# Shaping a nanobody against RidA

A phenylalanine on a helix, with an arginine and an aspartate on the preceding turns, marks our site on the enamine deaminase RidA from Bacillales. Nearby loops complete the surface, and the binder is a nanobody of 122 residues.

Target sequence: MKKINPDTLTSIVTSLISQIVVAPVSQLAFISGQVALNEKGELIGEGDYGLQAKQVFTNVKLALEAIATGPENIVQMKIHVVNHKPELVDSIFRAGFEVFGDQWPLTASTFIGVQALGFEEWLVEVDAIVAISH

Starting nanobody: QVQLVESGGGVVQAGGSLRLSCAASGSDLDIFLVAWYRQAPGNVRRLVAAILVKSGGKNYEDSVRGRFTISRDNAENTVSLQMNSLKPEDTAIYYCNVVYTDKKKGIAGESWGQGTQVTVSS

Structure prediction before any mutation:
Amino acid sequence: MKKINPDTLTSIVTSLISQIVVAPVSQLAFISGQVALNEKGELIGEGDYGLQAKQVFTNVKLALEAIATGPENIVQMKIHVVNHKPELVDSIFRAGFEVFGDQWPLTASTFIGVQALGFEEWLVEVDAIVAISH
Amino acid sequence: QVQLVESGGGVVQAGGSLRLSCAASGSDLDIFLVAWYRQAPGNVRRLVAAILVKSGGKNYEDSVRGRFTISRDNAENTVSLQMNSLKPEDTAIYYCNVVYTDKKKGIAGESWGQGTQVTVSS
């Protein structure tokens, strides 16, 4: 998998994302948008963006484990944050760093604010596209 | 603008250690993150390690995990990269990168250091 950050595009956030990801693939896996629900369907971190983000990234990690792969094979992530404000960027990425430890993937990323998710209590949603080569 | 001074590079034998430092100066800085990148001859610049300044969250490239440690000193506004168990493939020019914010605008810009050479000989 190649991470490409050409000089014709900004480098300002390339410590968190990659501008381009090129993957050799035999299969693609699509991880549905994960929200801050645990395996029992209980909301974790009501009203708390950081705690919800931590559960969201935990769920992405569990999805990767279910298909016997790791975060290094994620090609793209989309991060959706309800009523986003710039101060939330640090909290969201910290949650990702805590969950993935030293394996935070530099993916082709979108980080956007949204008015609402599927239910009012959900504050963070992350989906992913994963490349599988085997 | 933010001025960056890198230090701590040099020549070391394989298995040795070096500590790189990046000092940021300039009036009224709000630093969002600090990263170290490296560039070997004929290769593209690649991320080595990053730290989120407010939260302290850290990230490392796979080949340096367990060998390199990024840390910060808030009082001195400096970030260090402790590099242990150095290998010949760690030979590169190491660059400090700082992304800073404006209280009103969010991400306001970035600065790069001049680079410091690290050479690991066998």

None of these binders has been made or tested, so all structures and binding effects are predictions. Numbering runs sequentially along each chain and follows no antibody convention.

That phenylalanine is the target's F97. The nanobody's CDR2 loop lies against it and its helix neighbours D90, F93 and R94. CDR1 meets target L16, CDR3 meets target S11 and I12, and the framework reaches loop residues that include target T14, S15 and D102. Every substitution is in the nanobody, and each mutant is built from and compared with the best design so far, called the reference.

## A50K and L52Y

In CDR2, A50 grazes target S15, while L52 rests against target F93, R94 and F97. What do A50K and L52Y together do to the strength of the complex?

Prediction: They weaken it, and the starting design remains the reference. The mutant cannot be placed reliably on the target. Both side chains grow and one gains a charge, so crowding is plausible, but neither can be blamed alone.

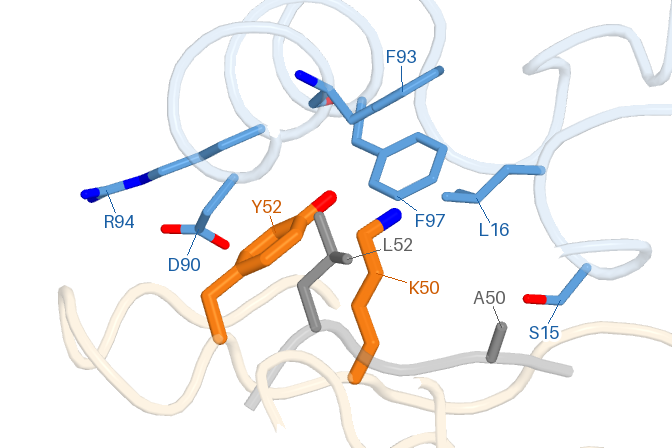
A50K and L52Y, with old side chains in gray, new ones in orange, and target residues including S15, F93, R94 and F97 in blue. In every panel, a dashed line is a polar contact in that particular model; the discussion ignores those that don't recur across predictions.

## G57M

G57, also in CDR2, just brushes target F97. What does G57M do to affinity for the target?

Prediction: It reduces it, so glycine stays. The new contacts are uncertain. There may be little room for a side chain, or the loop may need a backbone shape that glycine adopts easily.

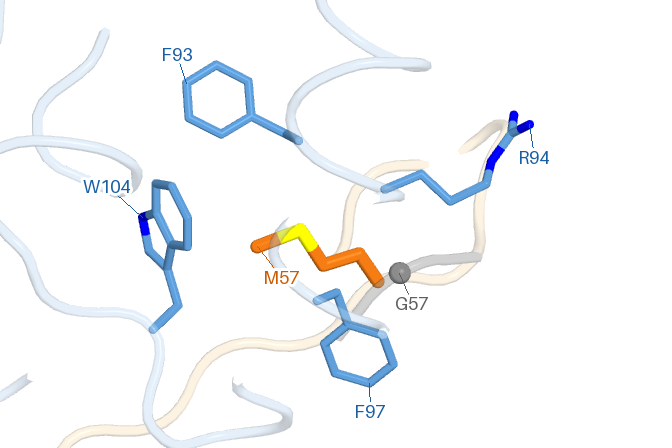
G57M beside target F93, R94, F97 and W104.

## A35G

A35 in CDR1 makes marginal contact with target S15. Is the effect of A35G on affinity positive, negative or null?

Prediction: Negative, and alanine is kept. No dependable pose emerges. Removing the methyl group may leave a small cavity or make the backbone more mobile.

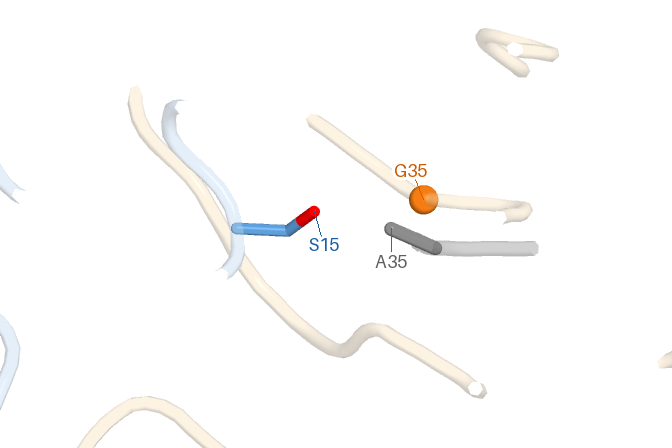
A35G beside target S15.

## L33Q and G109D

L33 in CDR1 leans on target L16, and G109 in CDR3 skims target I12. Would L33Q with G109D help or hurt how this binder sticks?

Prediction: The pair should hurt, and it is dropped. The binding geometry is unresolved. Each substitution brings a polar group toward a hydrophobic target residue, so either could be responsible.

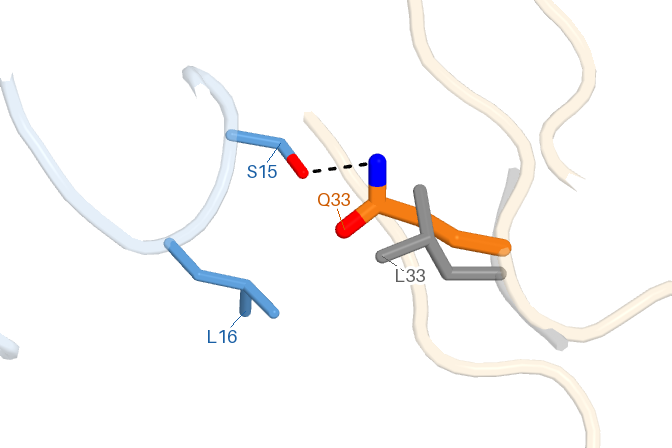
L33Q beside target S15 and L16.

## G57P

Return to G57, at the edge of target F97. What is your verdict on G57P: tighter, looser or the same binding?

Prediction: Looser, so the reference holds. Proline's contacts cannot be assigned. Since flexible methionine and rigid proline both lose, glycine's small size or backbone freedom probably matters.

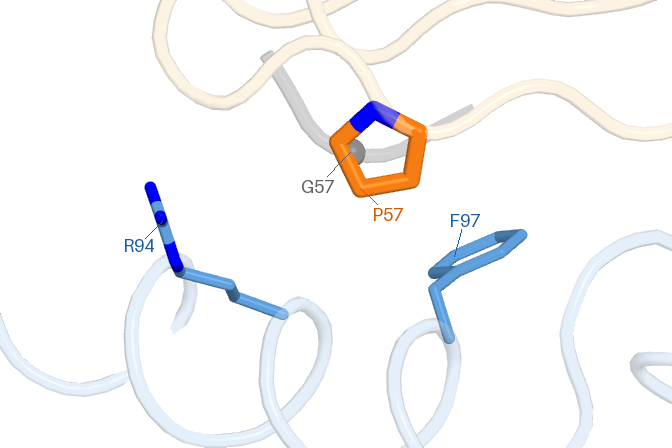
G57P beside target R94 and F97.

## G56Q and E110L

G56 in CDR2 has no lasting target contact, whereas E110 in CDR3 hydrogen-bonds to target S11 and lies against I12. What do G56Q and E110L do to the strength of the complex?

Prediction: They weaken it, and neither is kept. There is no trustworthy pose to inspect. A leucine side chain cannot make glutamate's hydrogen bond, although losing a loop glycine could also be costly.

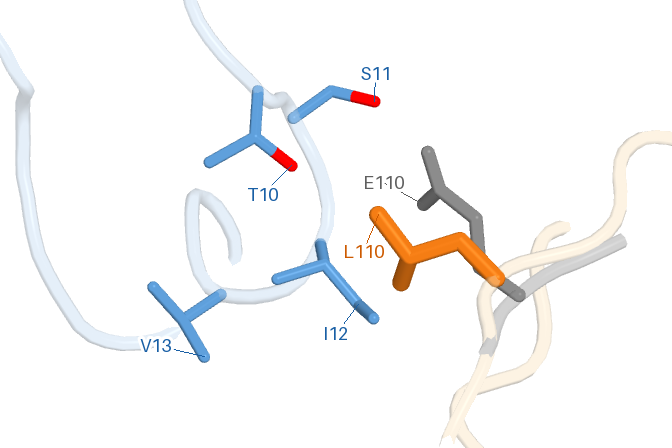
E110L, laid onto the reference's pose, beside target T10, S11, I12 and V13.

## K58L

K58 in CDR2 lightly touches target F97 and G101. What does K58L do to affinity?

Prediction: It leaves it about where it is, and lysine stays. The mutant's placement is uncertain, but the result suggests that a positive charge here contributes little.

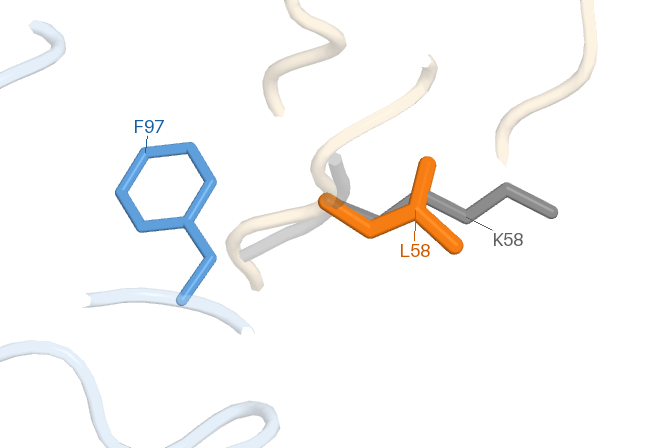
K58L beside target F97.

## A50V

The methyl group of A50 only just reaches target S15. Is the effect of A50V on affinity positive, negative or null?

Prediction: Strongly positive, and this mutant becomes the reference. V50 sits against both S15 and F97 of the target. Elsewhere, the backbone of binder K54 gains a hydrogen bond to target D90, while binder R65 loses its packing against target Q103.

Valine's two extra methyl groups probably fill a gap between the target's loop and helix. The lysine tried earlier is long and charged and may not suit that space, though its effect cannot be separated from that of L52Y.

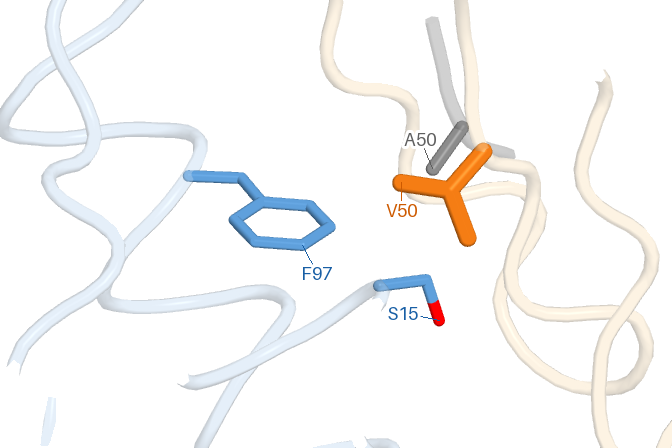
A50V beside target S15 and F97.

## K54N and N59I

In CDR2, K54 now lies against target D90 and bonds to it through the backbone, while N59 rests on target F97. Would K54N with N59I help or hurt binding?

Prediction: The pair should hurt badly, so the A50V design remains the reference. No clear binding arrangement emerges. Branched isoleucine may fit poorly beside target F97, or asparagine may disturb the loop near target D90.

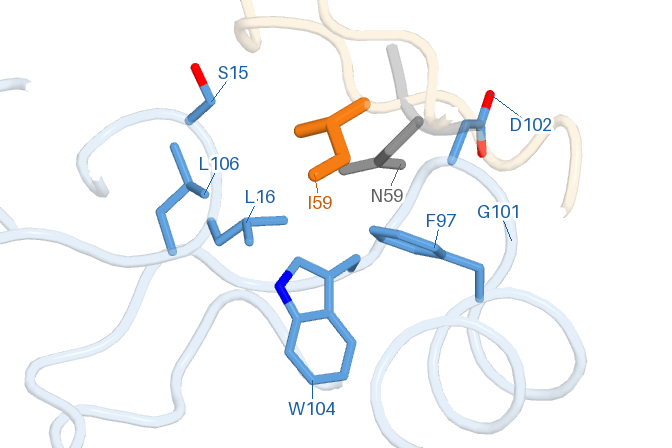
N59I among target residues including F97, D102, W104 and L106.

## L29F and K58T

L29 in CDR1 makes no consistent target contact, and K58 only brushes target F97. What is your verdict on L29F with K58T: tighter, looser or the same?

Prediction: Tighter, and both join A50V in the new reference. F29 still has no regular contact, and T58 touches target F97 just as lightly. The contacts do not explain the gain, and neither substitution can claim it alone.

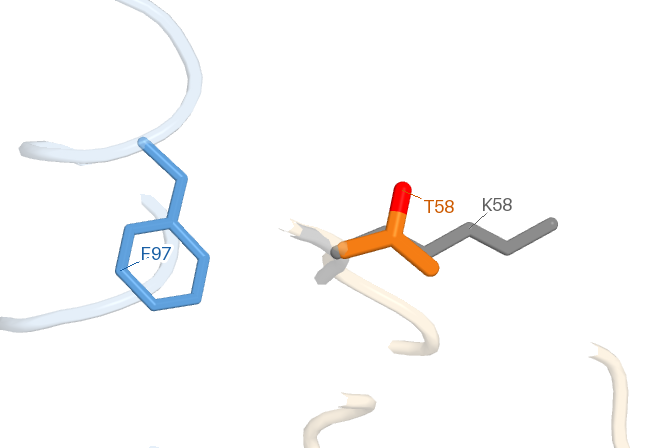
K58T beside target F97.

## L52I and G57E

L52 nestles against target F93, R94 and F97, and G57 grazes the last two. What do L52I and G57E do to the strength of the complex?

Prediction: They weaken it greatly, and both are discarded. The new contacts are unknown. Glutamate might seem a good partner for target R94, yet the loss agrees with the earlier replacements of G57. Isoleucine also branches closer to the backbone than leucine, which could spoil the fit against the helix.

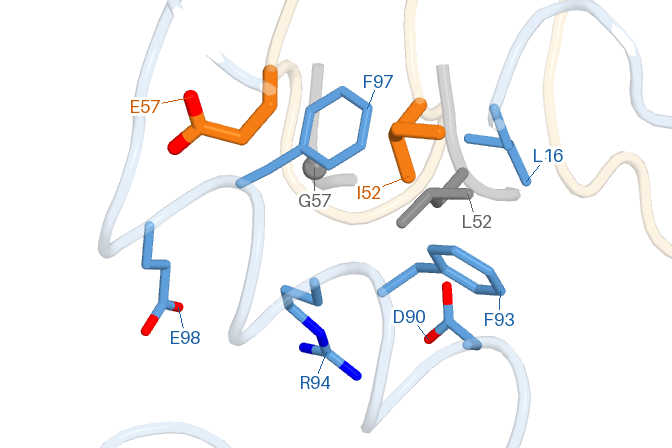
L52I and G57E among target residues including F93, R94, F97 and E98.

## V53T and E110I

V53 in CDR2 skims target D90, while E110 hydrogen-bonds to target S11 and lies against both S11 and I12. What do V53T and E110I do to affinity?

Prediction: They reduce it sharply, and the reference stands. T53 keeps the faint contact and I110 keeps the packing, but the hydrogen bond to target S11 disappears. That loss is a likely cause and would also fit the E110L mutant, although neither mutant isolates position 110.

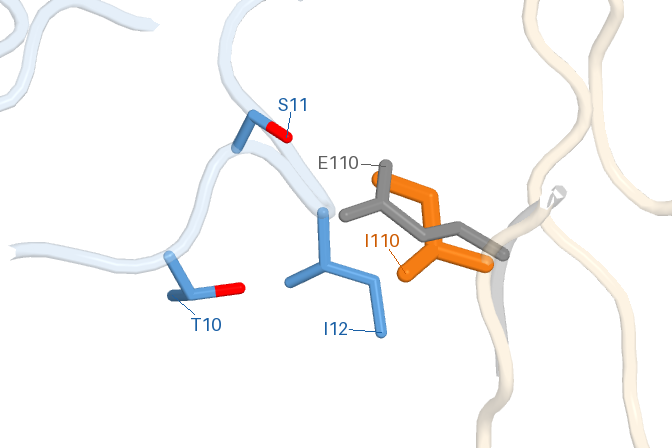
E110I beside target T10, S11 and I12.

## S55P and G57K

S55 in CDR2 hydrogen-bonds to target D90 through its side chain and to D90 and R94 through its backbone, and it also leans on R94. G57 brushes target R94 and F97. Is the effect of S55P with G57K positive, negative or null?

Prediction: Strongly negative, so neither carries forward. The mutant has no reliable pose. Proline lacks serine's hydroxyl and backbone NH, and lysine brings a positive charge near target R94 while displacing the glycine, so either could do the damage.

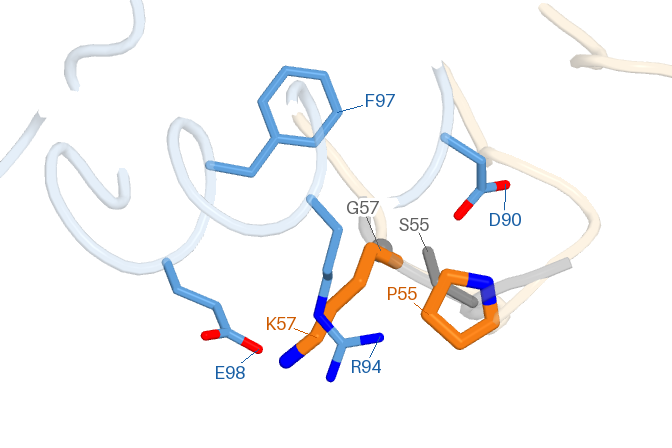
S55P and G57K, laid onto the reference's pose, beside target D90, R94, F97 and E98.

## V50A and T58K

V50 spans target S15 and F97, and T58 lightly touches F97. Would V50A with T58K, which restores both starting residues, help or hurt how this binder sticks?

Prediction: It should hurt a great deal, so V50 and T58 stay. The geometry is unresolved. Given what A50V does alone, reopening the gap at position 50 probably explains much of the loss, though T58K may contribute.

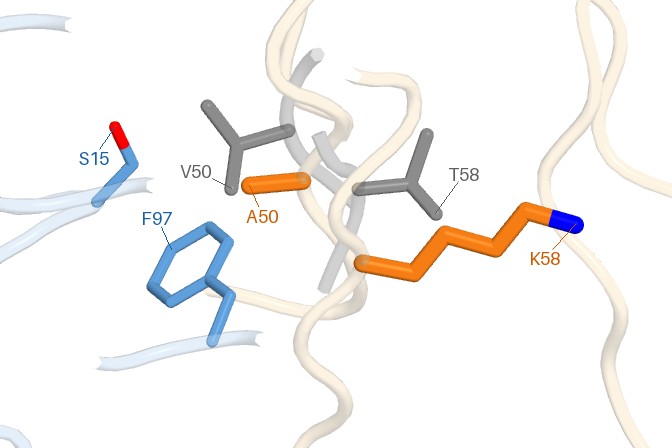
V50A and T58K beside target S15 and F97.

## A108S

A108 in CDR3 sits at the fringe of target I12. What is your verdict on A108S: tighter, looser or the same?

Prediction: About the same, and alanine is retained. Serine makes the same glancing contact, which suggests that a hydroxyl gains and costs little here.

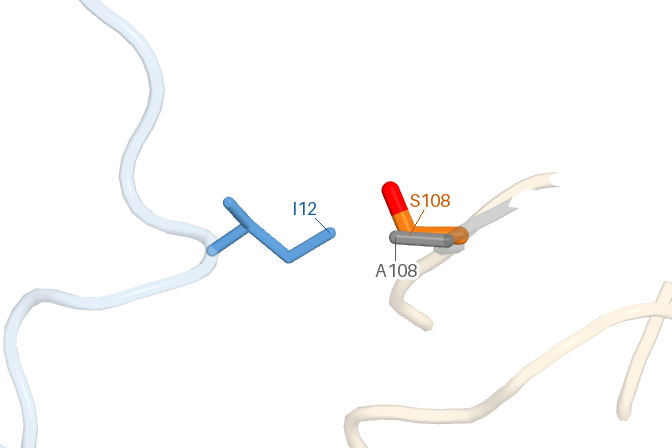
A108S beside target I12.

## S55Q

S55 holds target D90 with both hydroxyl and backbone, and it also bonds to and leans on target R94. What does S55Q do to the strength of the complex?

Prediction: It weakens it greatly, and serine stays. Q55 lies against target D90 and R94, keeps the backbone bond to R94 and finds a new hydrogen bond to target S91. Binder N59 also gains one to the backbone of target W104. However, position 55 no longer hydrogen-bonds to target D90. Serine's short reach apparently suits that aspartate, and the new bonds do not make up for it.

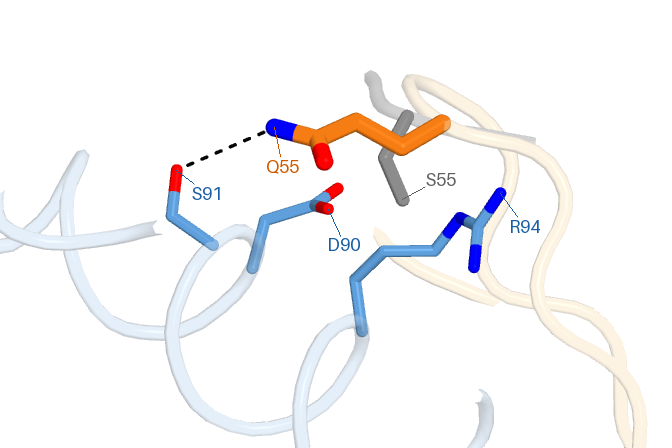
S55Q beside target D90, S91 and R94.

## What this target wants

The best design carries L29F, A50V and K58T. It is predicted to bind far better than the start, with moderate confidence in its modelled interface.

Final nanobody: QVQLVESGGGVVQAGGSLRLSCAASGSDFDIFLVAWYRQAPGNVRRLVAVILVKSGGTNYEDSVRGRFTISRDNAENTVSLQMNSLKPEDTAIYYCNVVYTDKKKGIAGESWGQGTQVTVSS

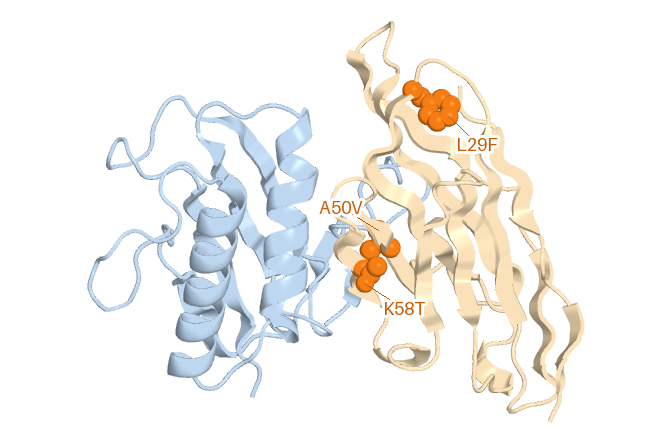
The whole final complex, with the target in pale blue, the binder in pale orange, and the side chains from L29F, A50V and K58T as orange spheres.

The predictions favor a CDR2 that fits closely against the target's helix. The clearest gain comes from a compact hydrophobic side chain, valine, at position 50, which bridges target S15 and F97. Beside it, binder L52 covers target F93, R94 and F97, and binder N59 meets target F97 and W104. A small hydrogen-bonding serine is favored at 55, facing target D90, and so is glycine at 57.

Around this core, binder Y37 hydrogen-bonds to target T14 and S15, and binder R65 to target D102. The binder's hydrophobic L33, L47 and V99 cover target L16, L106 and I12, respectively. Position 110 appears to want a side chain that can hydrogen-bond to target S11, although the evidence there, as at 33, 52 and 59, comes from paired substitutions. Positions 29, 58 and 108 look more tolerant.

The predictions argue against replacing G57, lengthening S55 or trimming A35 to glycine. Less certainly, they also disfavor a long charged residue at 50, a reshaped side chain at 52 and a purely hydrophobic one at 110.